# Editing a minibinder against chloroplast 30S ribosomal protein 3

The target is chloroplastic 30S ribosomal protein 3 from Euglenaceae, or possibly one domain of it: METNFIILRFLWLEKSIAVSLDYSVENNSFPLTEYYFWPQSDAWDDIRIFLENSTWITQSESIYLLNTLTEVINYWQDKNEHDLKNLENAIKLFTRVRFVNS

The starting binder has 69 residues and two helices: ERRPLTKEDFEELARAGEEYEELEQQLIEAFNRGDESSPPAPAEAAQPIVQKLQEIFQRAGARLRLRRR

Modelled complex:
Amino acid sequence: METNFIILRFLWLEKSIAVSLDYSVENNSFPLTEYYFWPQSDAWDDIRIFLENSTWITQSESIYLLNTLTEVINYWQDKNEHDLKNLENAIKLFTRVRFVNS
Amino acid sequence: ERRPLTKEDFEELARAGEEYEELEQQLIEAFNRGDESSPPAPAEAAQPIVQKLQEIFQRAGARLRLRRR
């Protein structure tokens, strides 16, 4: 069964959480954006702008992705440390996203 | 009039994706070394690749859909 979907991809770092969008198709994955680094830049707004400019992505899909992005950023920001243990917990909680440095 | 992605579009995407993955690994290695005094070169170098990928999707007018139930 082939599925096409858009998924958030994260780098879990000590001073940042970086986010990119991936397009997955036929066992291939393609980055749709560069990595945007939170909080050094407003990564949430950068992803929002990309989604709004991408007419081939539905509004329902965009809302789902932005809500998920908010959840992950808040989770990362609420941690005192961003070590491997907290990354492992994030992976278990957010099964609908991808963490590259896991 | 929009059209779906062609075989050539997917081949171009695959090539660009491989280049991006190498830059991504370099970025991760730079952060692991703590090289944060300036913007990491792999992140800056990735922008033209990402722009090309976006242009392919927008030009082809592909109708991408979330997973069907």
């Amino acid at each position: 069964m082939e599925t096409n979907f858009i998924i958030l991809r994260f780098l879990w770092l000590e001073k940042s959480i970086a986010v990119s969008l991936d397009y997955s198709v036929e066992n291939n994955s393609f980055p749709l954006t560069e990595y945007y680094f939170w909080p050094q830049s407003d990564a949430w707004d950068d992803i929002r702008i990309f989604l709004e400019n991408s007419t081939w992505i539905t509004q329902s899909e965009s809302i789902y992705l932005l809500n998920t992005l908010t959840e992950v950023i808040n989770y990362w920001q609420d941690k005192n440390e961003h070590d491997l243990k907290n990354l492992e917990n994030a992976i278990k909680l957010f099964t609908r996203v991808r963490f590259v440095n896991s | 009039e929009r059209r779906p992605l062609t075989k050539e579009d997917f081949e171009e995407l695959a090539r660009a994706g491989e280049e991006y993955e190498e830059l991504e690994q370099q970025l991760i290695e730079a952060f692991n070394r703590g090289d944060e005094s300036s913007p990491p070169a792999p992140a800056e170098a990735a922008q033209p690749i990402v722009q090309k990928l976006q242009e392919i999707f927008q030009r082809a007018g592909a109708r991408l859909r979330l997973r069907r139930r």

The target site includes the aromatic residues Tyr23, Phe30, Tyr35, Phe37 and Trp56, along with Pro31, Leu32 and the charged Arg9, Lys15 and Glu61. Every structure and outcome here is computed, and nothing is measured.

Each mutant is compared with its parent, the best design so far. Residues belong to the binder unless marked as the target's.

## The helices and the chain ends

The starting design has no reliable pose, so its contacts are unknown. What comes of valine in place of Ile28 and leucine in place of Ala62, one in each helix?

The rank holds about steady, and the parent stays. These nonpolar swaps leave the pose unresolved.

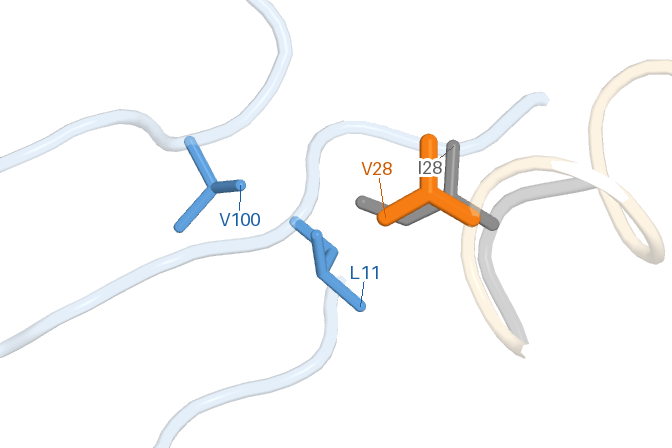
Valine (orange) in place of Ile28 (gray), with target Leu11 and Val100 (blue). Only one of the repeated predictions is pictured each time, with dashes for its possible hydrogen bonds; a bond that most other predictions lack is treated as absent in the text.

What about serine in place of Tyr20 in the first helix, with asparagine for Ala62 and glutamine for Leu66 in the second?

The mutant ranks lower and is dropped. Lost nonpolar surface may matter, though no dependable contacts show it.

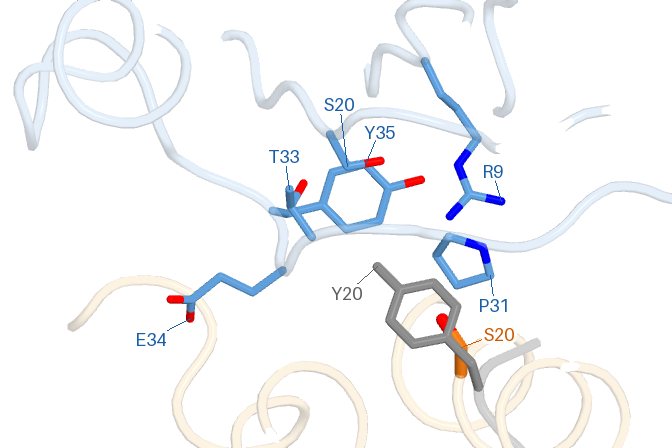
Serine in place of Tyr20, with target Arg9, Pro31 and Tyr35.

How does phenylalanine in place of Arg2, in the opening loop, fare with lysine for Arg65 and tryptophan for Leu66?

The set is predicted to be harmless but is not kept. The added aromatic rings fail to settle a pose.

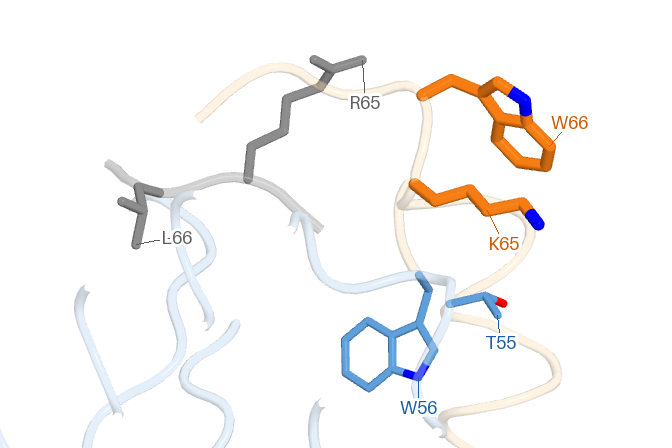
Tryptophan for Leu66 and lysine for Arg65, with target Thr55 and Trp56.

What if valine in place of Ile28 comes with alanine in place of Leu66?

Predicted affinity hardly moves with these smaller side chains. Docking remains uncertain, and the parent stays.

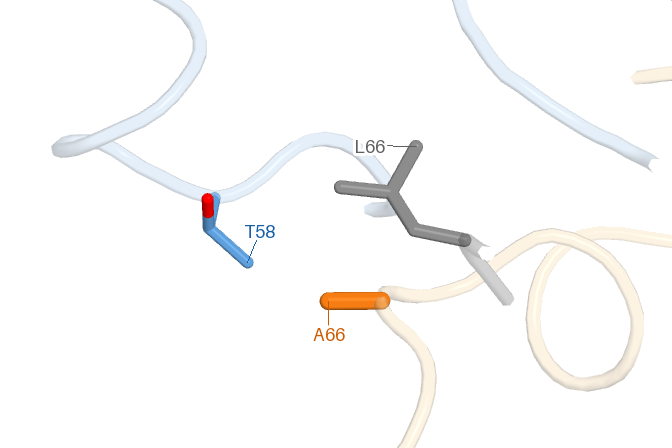
Alanine in place of Leu66, with target Thr58.

Where does a mutant rank with tyrosine in place of Arg2, lysine for Tyr20 and valine for Leu66?

It ranks lower, still without a clear pose. Positions 2 and 66 tolerate other edits, so suspicion falls on losing Tyr20.

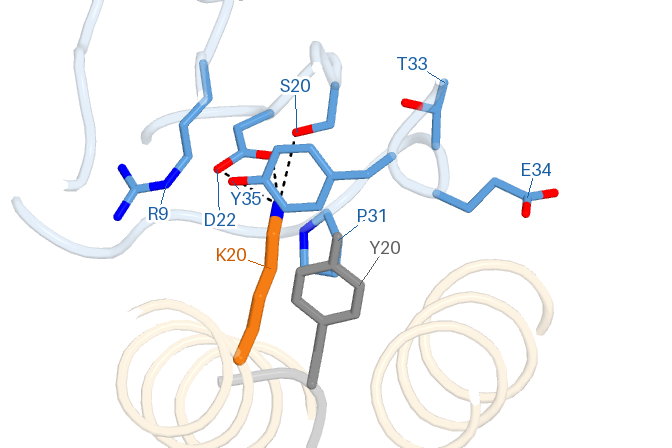
Lysine in place of Tyr20, with target Arg9, Asp22 and Glu34.

Within the first helix, what follows from aspartate in place of Phe10 and valine in place of Tyr20?

Predicted affinity falls, with no contacts to explain it. All three mutants lacking Tyr20 rank lower, suggesting that its ring is useful, although none isolates it.

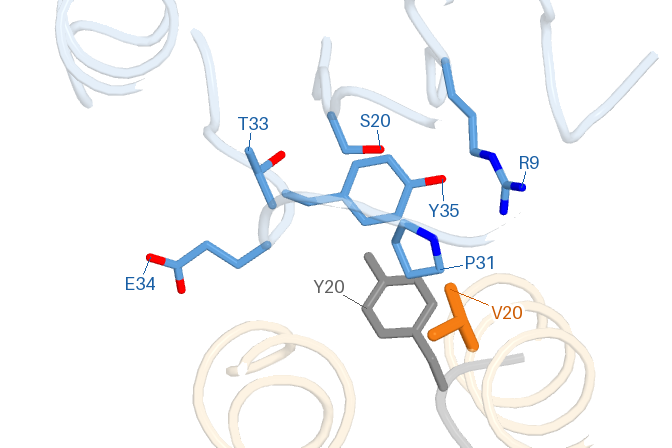
Valine in place of Tyr20, with target Pro31 and Tyr35.

Suppose a charge moves along that helix, with glutamate in place of Leu13 and alanine in place of Glu24. What happens?

The pair is predicted to be harmful, so the starting design remains the parent. Without a trustworthy pose, the cause is unclear.

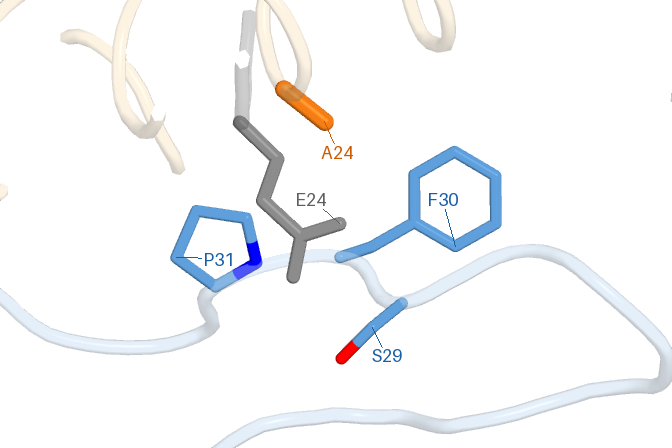
Alanine in place of Glu24, with target Ser29, Phe30 and Pro31.

What is the effect of serine in place of Glu1 and isoleucine in place of Arg3 in the loop, plus phenylalanine for Leu53 in the second helix?

The mutant ranks higher and becomes the parent, now with a defined pose. Ile3 rests against target Tyr23 and Trp56, Phe53 meets target Phe30 and Pro31, and Ser1 grazes target Glu2, Asn4 and Tyr23. Covering two aromatic patches with nonpolar side chains probably anchors the binder, though no single edit can claim the gain.

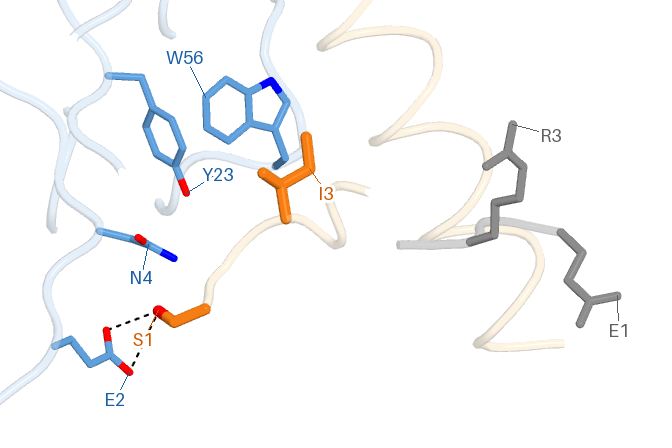
Serine for Glu1 and isoleucine for Arg3, with target Glu2, Asn4, Tyr23 and Trp56.

## Side chains facing the target's strands

Glu24 forms a salt bridge with target Arg9, and both packs against and hydrogen-bonds to target Tyr35. Phe31, also in the first helix, touches target Leu11, Leu13 and Phe37. What comes of glutamine in place of Glu24 and valine in place of Phe31?

The rank is about the same, and the parent stays. Gln24 only brushes the old partners, while Val31 meets target Leu13 and Asn101. Glu36 loses contacts, and Val50 shifts from target Glu34 to target Pro31. Ser38 and Pro39 reach target Phe37, perhaps offsetting the losses.

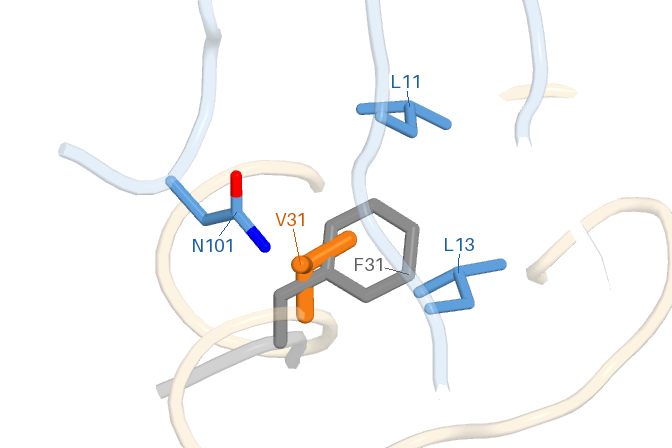
Valine in place of Phe31, with target Leu11, Leu13 and Asn101.

Ile3 lies against target Tyr23 and Trp56, and the binder's Leu13 against target Phe30. How do threonine in place of Ile3 and lysine in place of Leu13 fare?

Predicted affinity falls sharply, and the pose becomes uncertain. Both discarded edits bring polar groups to aromatic surfaces, probably weakening hydrophobic packing.

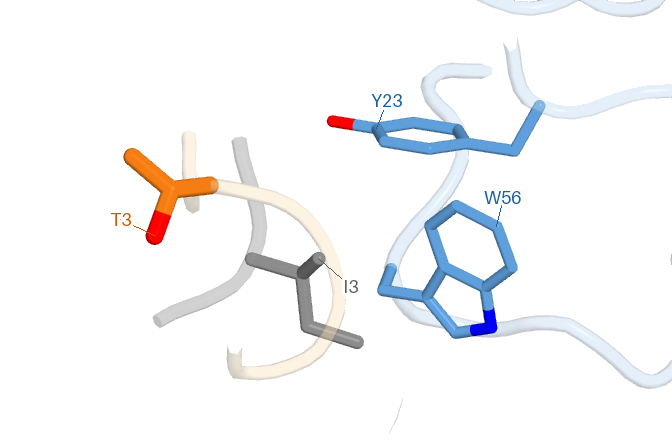
Threonine in place of Ile3, with target Tyr23 and Trp56.

Arg2 skims target Glu2, Asn4 and Tyr23, while Phe10 leans on target Val25 and Glu26. What about histidine in place of Arg2 and leucine in place of Phe10?

The pair is predicted to be harmless but is not adopted. His2 hydrogen-bonds to target Glu61, Leu10 scarcely reaches target Val25, and Phe31 loses target Leu11. The new bond may balance the reduced packing.

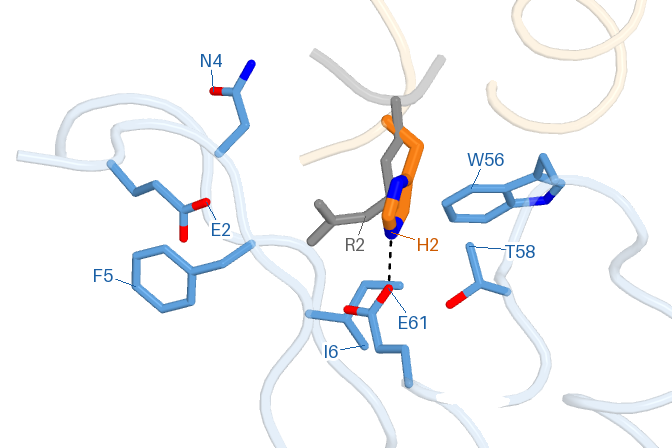
Histidine in place of Arg2, with target Asn4, Trp56 and Glu61.

Ile28 contacts target Val100, and Phe53 covers target Phe30 and Pro31. What happens with glycine in place of Ile28 and leucine in place of Phe53?

The mutant ranks far lower and cannot be placed reliably, so the parent stays. Glycine removes a side chain and tends to loosen helices, while leucine gives up an aromatic ring. Either could explain the fall.

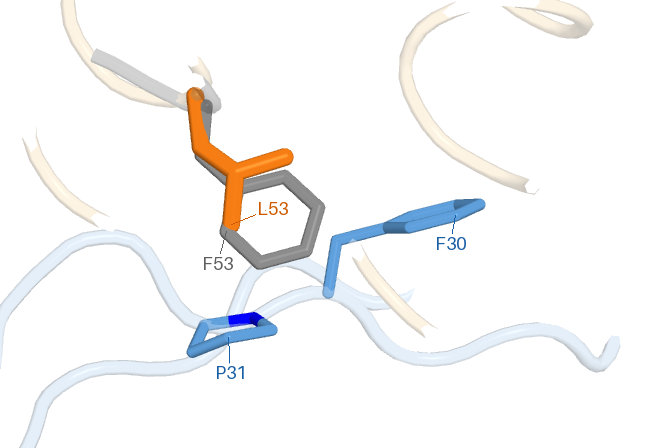
Leucine in place of Phe53, with target Phe30 and Pro31.

## The second helix and the opening loop

Ala43 and Gly61, both in the second helix, make no lasting target contact. What does leucine in place of each do?

Predicted affinity rises greatly, and this mutant becomes the parent. Leu43 reaches target Phe37, and Leu61 target Trp56. Ser1 gains a hydrogen bond to target Tyr23, while Arg2 bonds to target Asn4 and lies against target Trp56. Ile28, Phe31 and Glu36 lose some packing. The leucines plausibly secure widely separated parts of the helix against aromatic rings, and replacing glycine may also stiffen it.

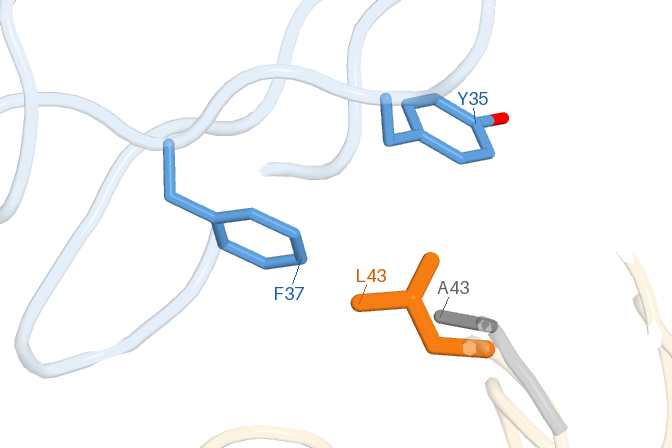
Leucine in place of Ala43, with target Tyr35 and Phe37.

Ile3 touches target Tyr23 and Trp56, and Leu43 touches target Phe37. How does glutamate in place of each compare?

The pair is predicted to be very harmful and is rejected. No dependable pose remains, probably because burying carboxylates against these rings strips away water without supplying a countercharge.

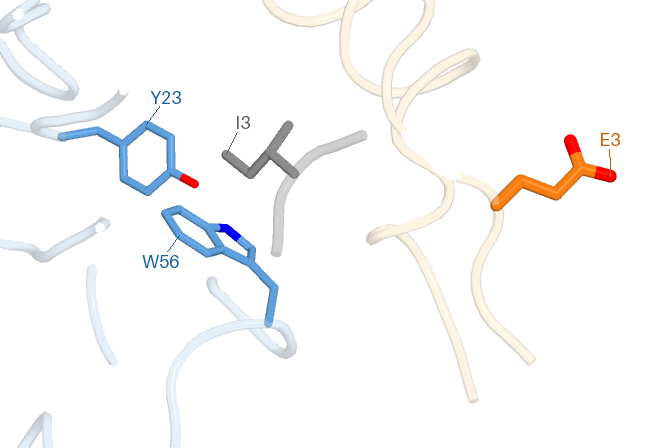
Glutamate in place of Ile3, with target Tyr23 and Trp56.

In the second helix, Ile56 has no consistent target partner, while Phe57 sits against target Tyr23, Phe30 and Leu32. What follows from valine in place of Ile56 and tyrosine in place of Phe57?

The mutant ranks higher and is the new parent. Tyr57 packs against target Tyr23, Pro31 and Leu32 and hydrogen-bonds to the backbone of target Phe30 and Pro31. Arg2 gains a backbone hydrogen bond to target Tyr23, and Val50 loses target Thr33. Since Val56 still lacks a partner, the added hydroxyl is a plausible explanation, though the edits are not tested separately.

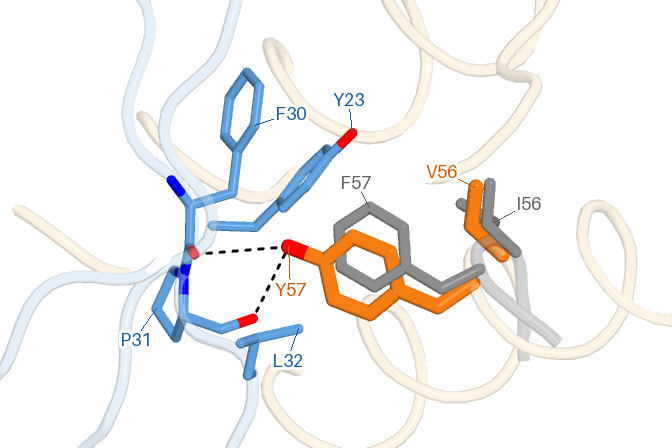
Tyrosine for Phe57 and valine for Ile56, with target Tyr23, Phe30, Pro31 and Leu32.

Ser1 and the backbone of Ile3 hydrogen-bond to target Tyr23, and Ile3 also packs against target Tyr23 and Trp56. Gln54, in the second helix, bonds to the backbone of target Leu32. What about leucine in place of Ser1, phenylalanine for Ile3 and leucine for Gln54?

Predicted affinity falls steeply, and the parent stays. Leu1 meets target Ile6, Trp56 and Ile57, and Phe3 keeps both aromatic partners, but Leu54 only grazes target Leu32 and Phe50. Val50 regains target Thr33, while Phe10 loses target Phe30 and Tyr57 stops packing against target Pro31. The edited positions lose their hydrogen bonds, which extra nonpolar surface apparently cannot replace.

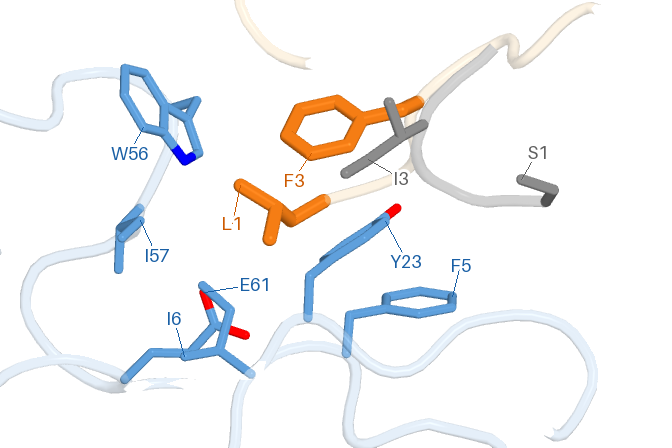
Leucine for Ser1 and phenylalanine for Ile3, with target Ile6, Tyr23, Trp56 and Ile57.

## The whole interface

The best design carries Ser1, Ile3, Leu43, Phe53, Val56, Tyr57 and Leu61, and ranks far higher than the start: SRIPLTKEDFEELARAGEEYEELEQQLIEAFNRGDESSPPAPLEAAQPIVQKFQEVYQRALARLRLRRR

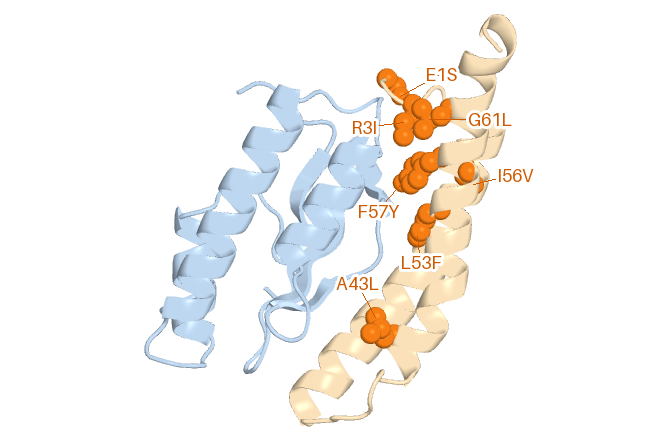
The final complex, with the target pale blue, the binder pale orange and side chains that differ from the start as orange spheres.

The predictions favor nonpolar side chains on the target's aromatic patches: Ile3 on target Tyr23 and Trp56, Leu61 on target Trp56, Leu43 on target Phe37, and Leu13, Tyr20 and Phe53 around target Phe30 and Pro31. They also favor hydrogen bonds beside that packing, from Ser1 to target Tyr23 and from Gln54 and Tyr57 to the target backbone. Positions 2, 10, 24 and 31 appear to tolerate moderate changes.

Because the edits come in groups, advice on any one position is an inference. The predictions argue against polar or charged residues at 3, 13 and 43, against replacing Tyr20, against shrinking Ile28 and Phe53 together, and against trading hydrogen bonds for hydrophobic bulk.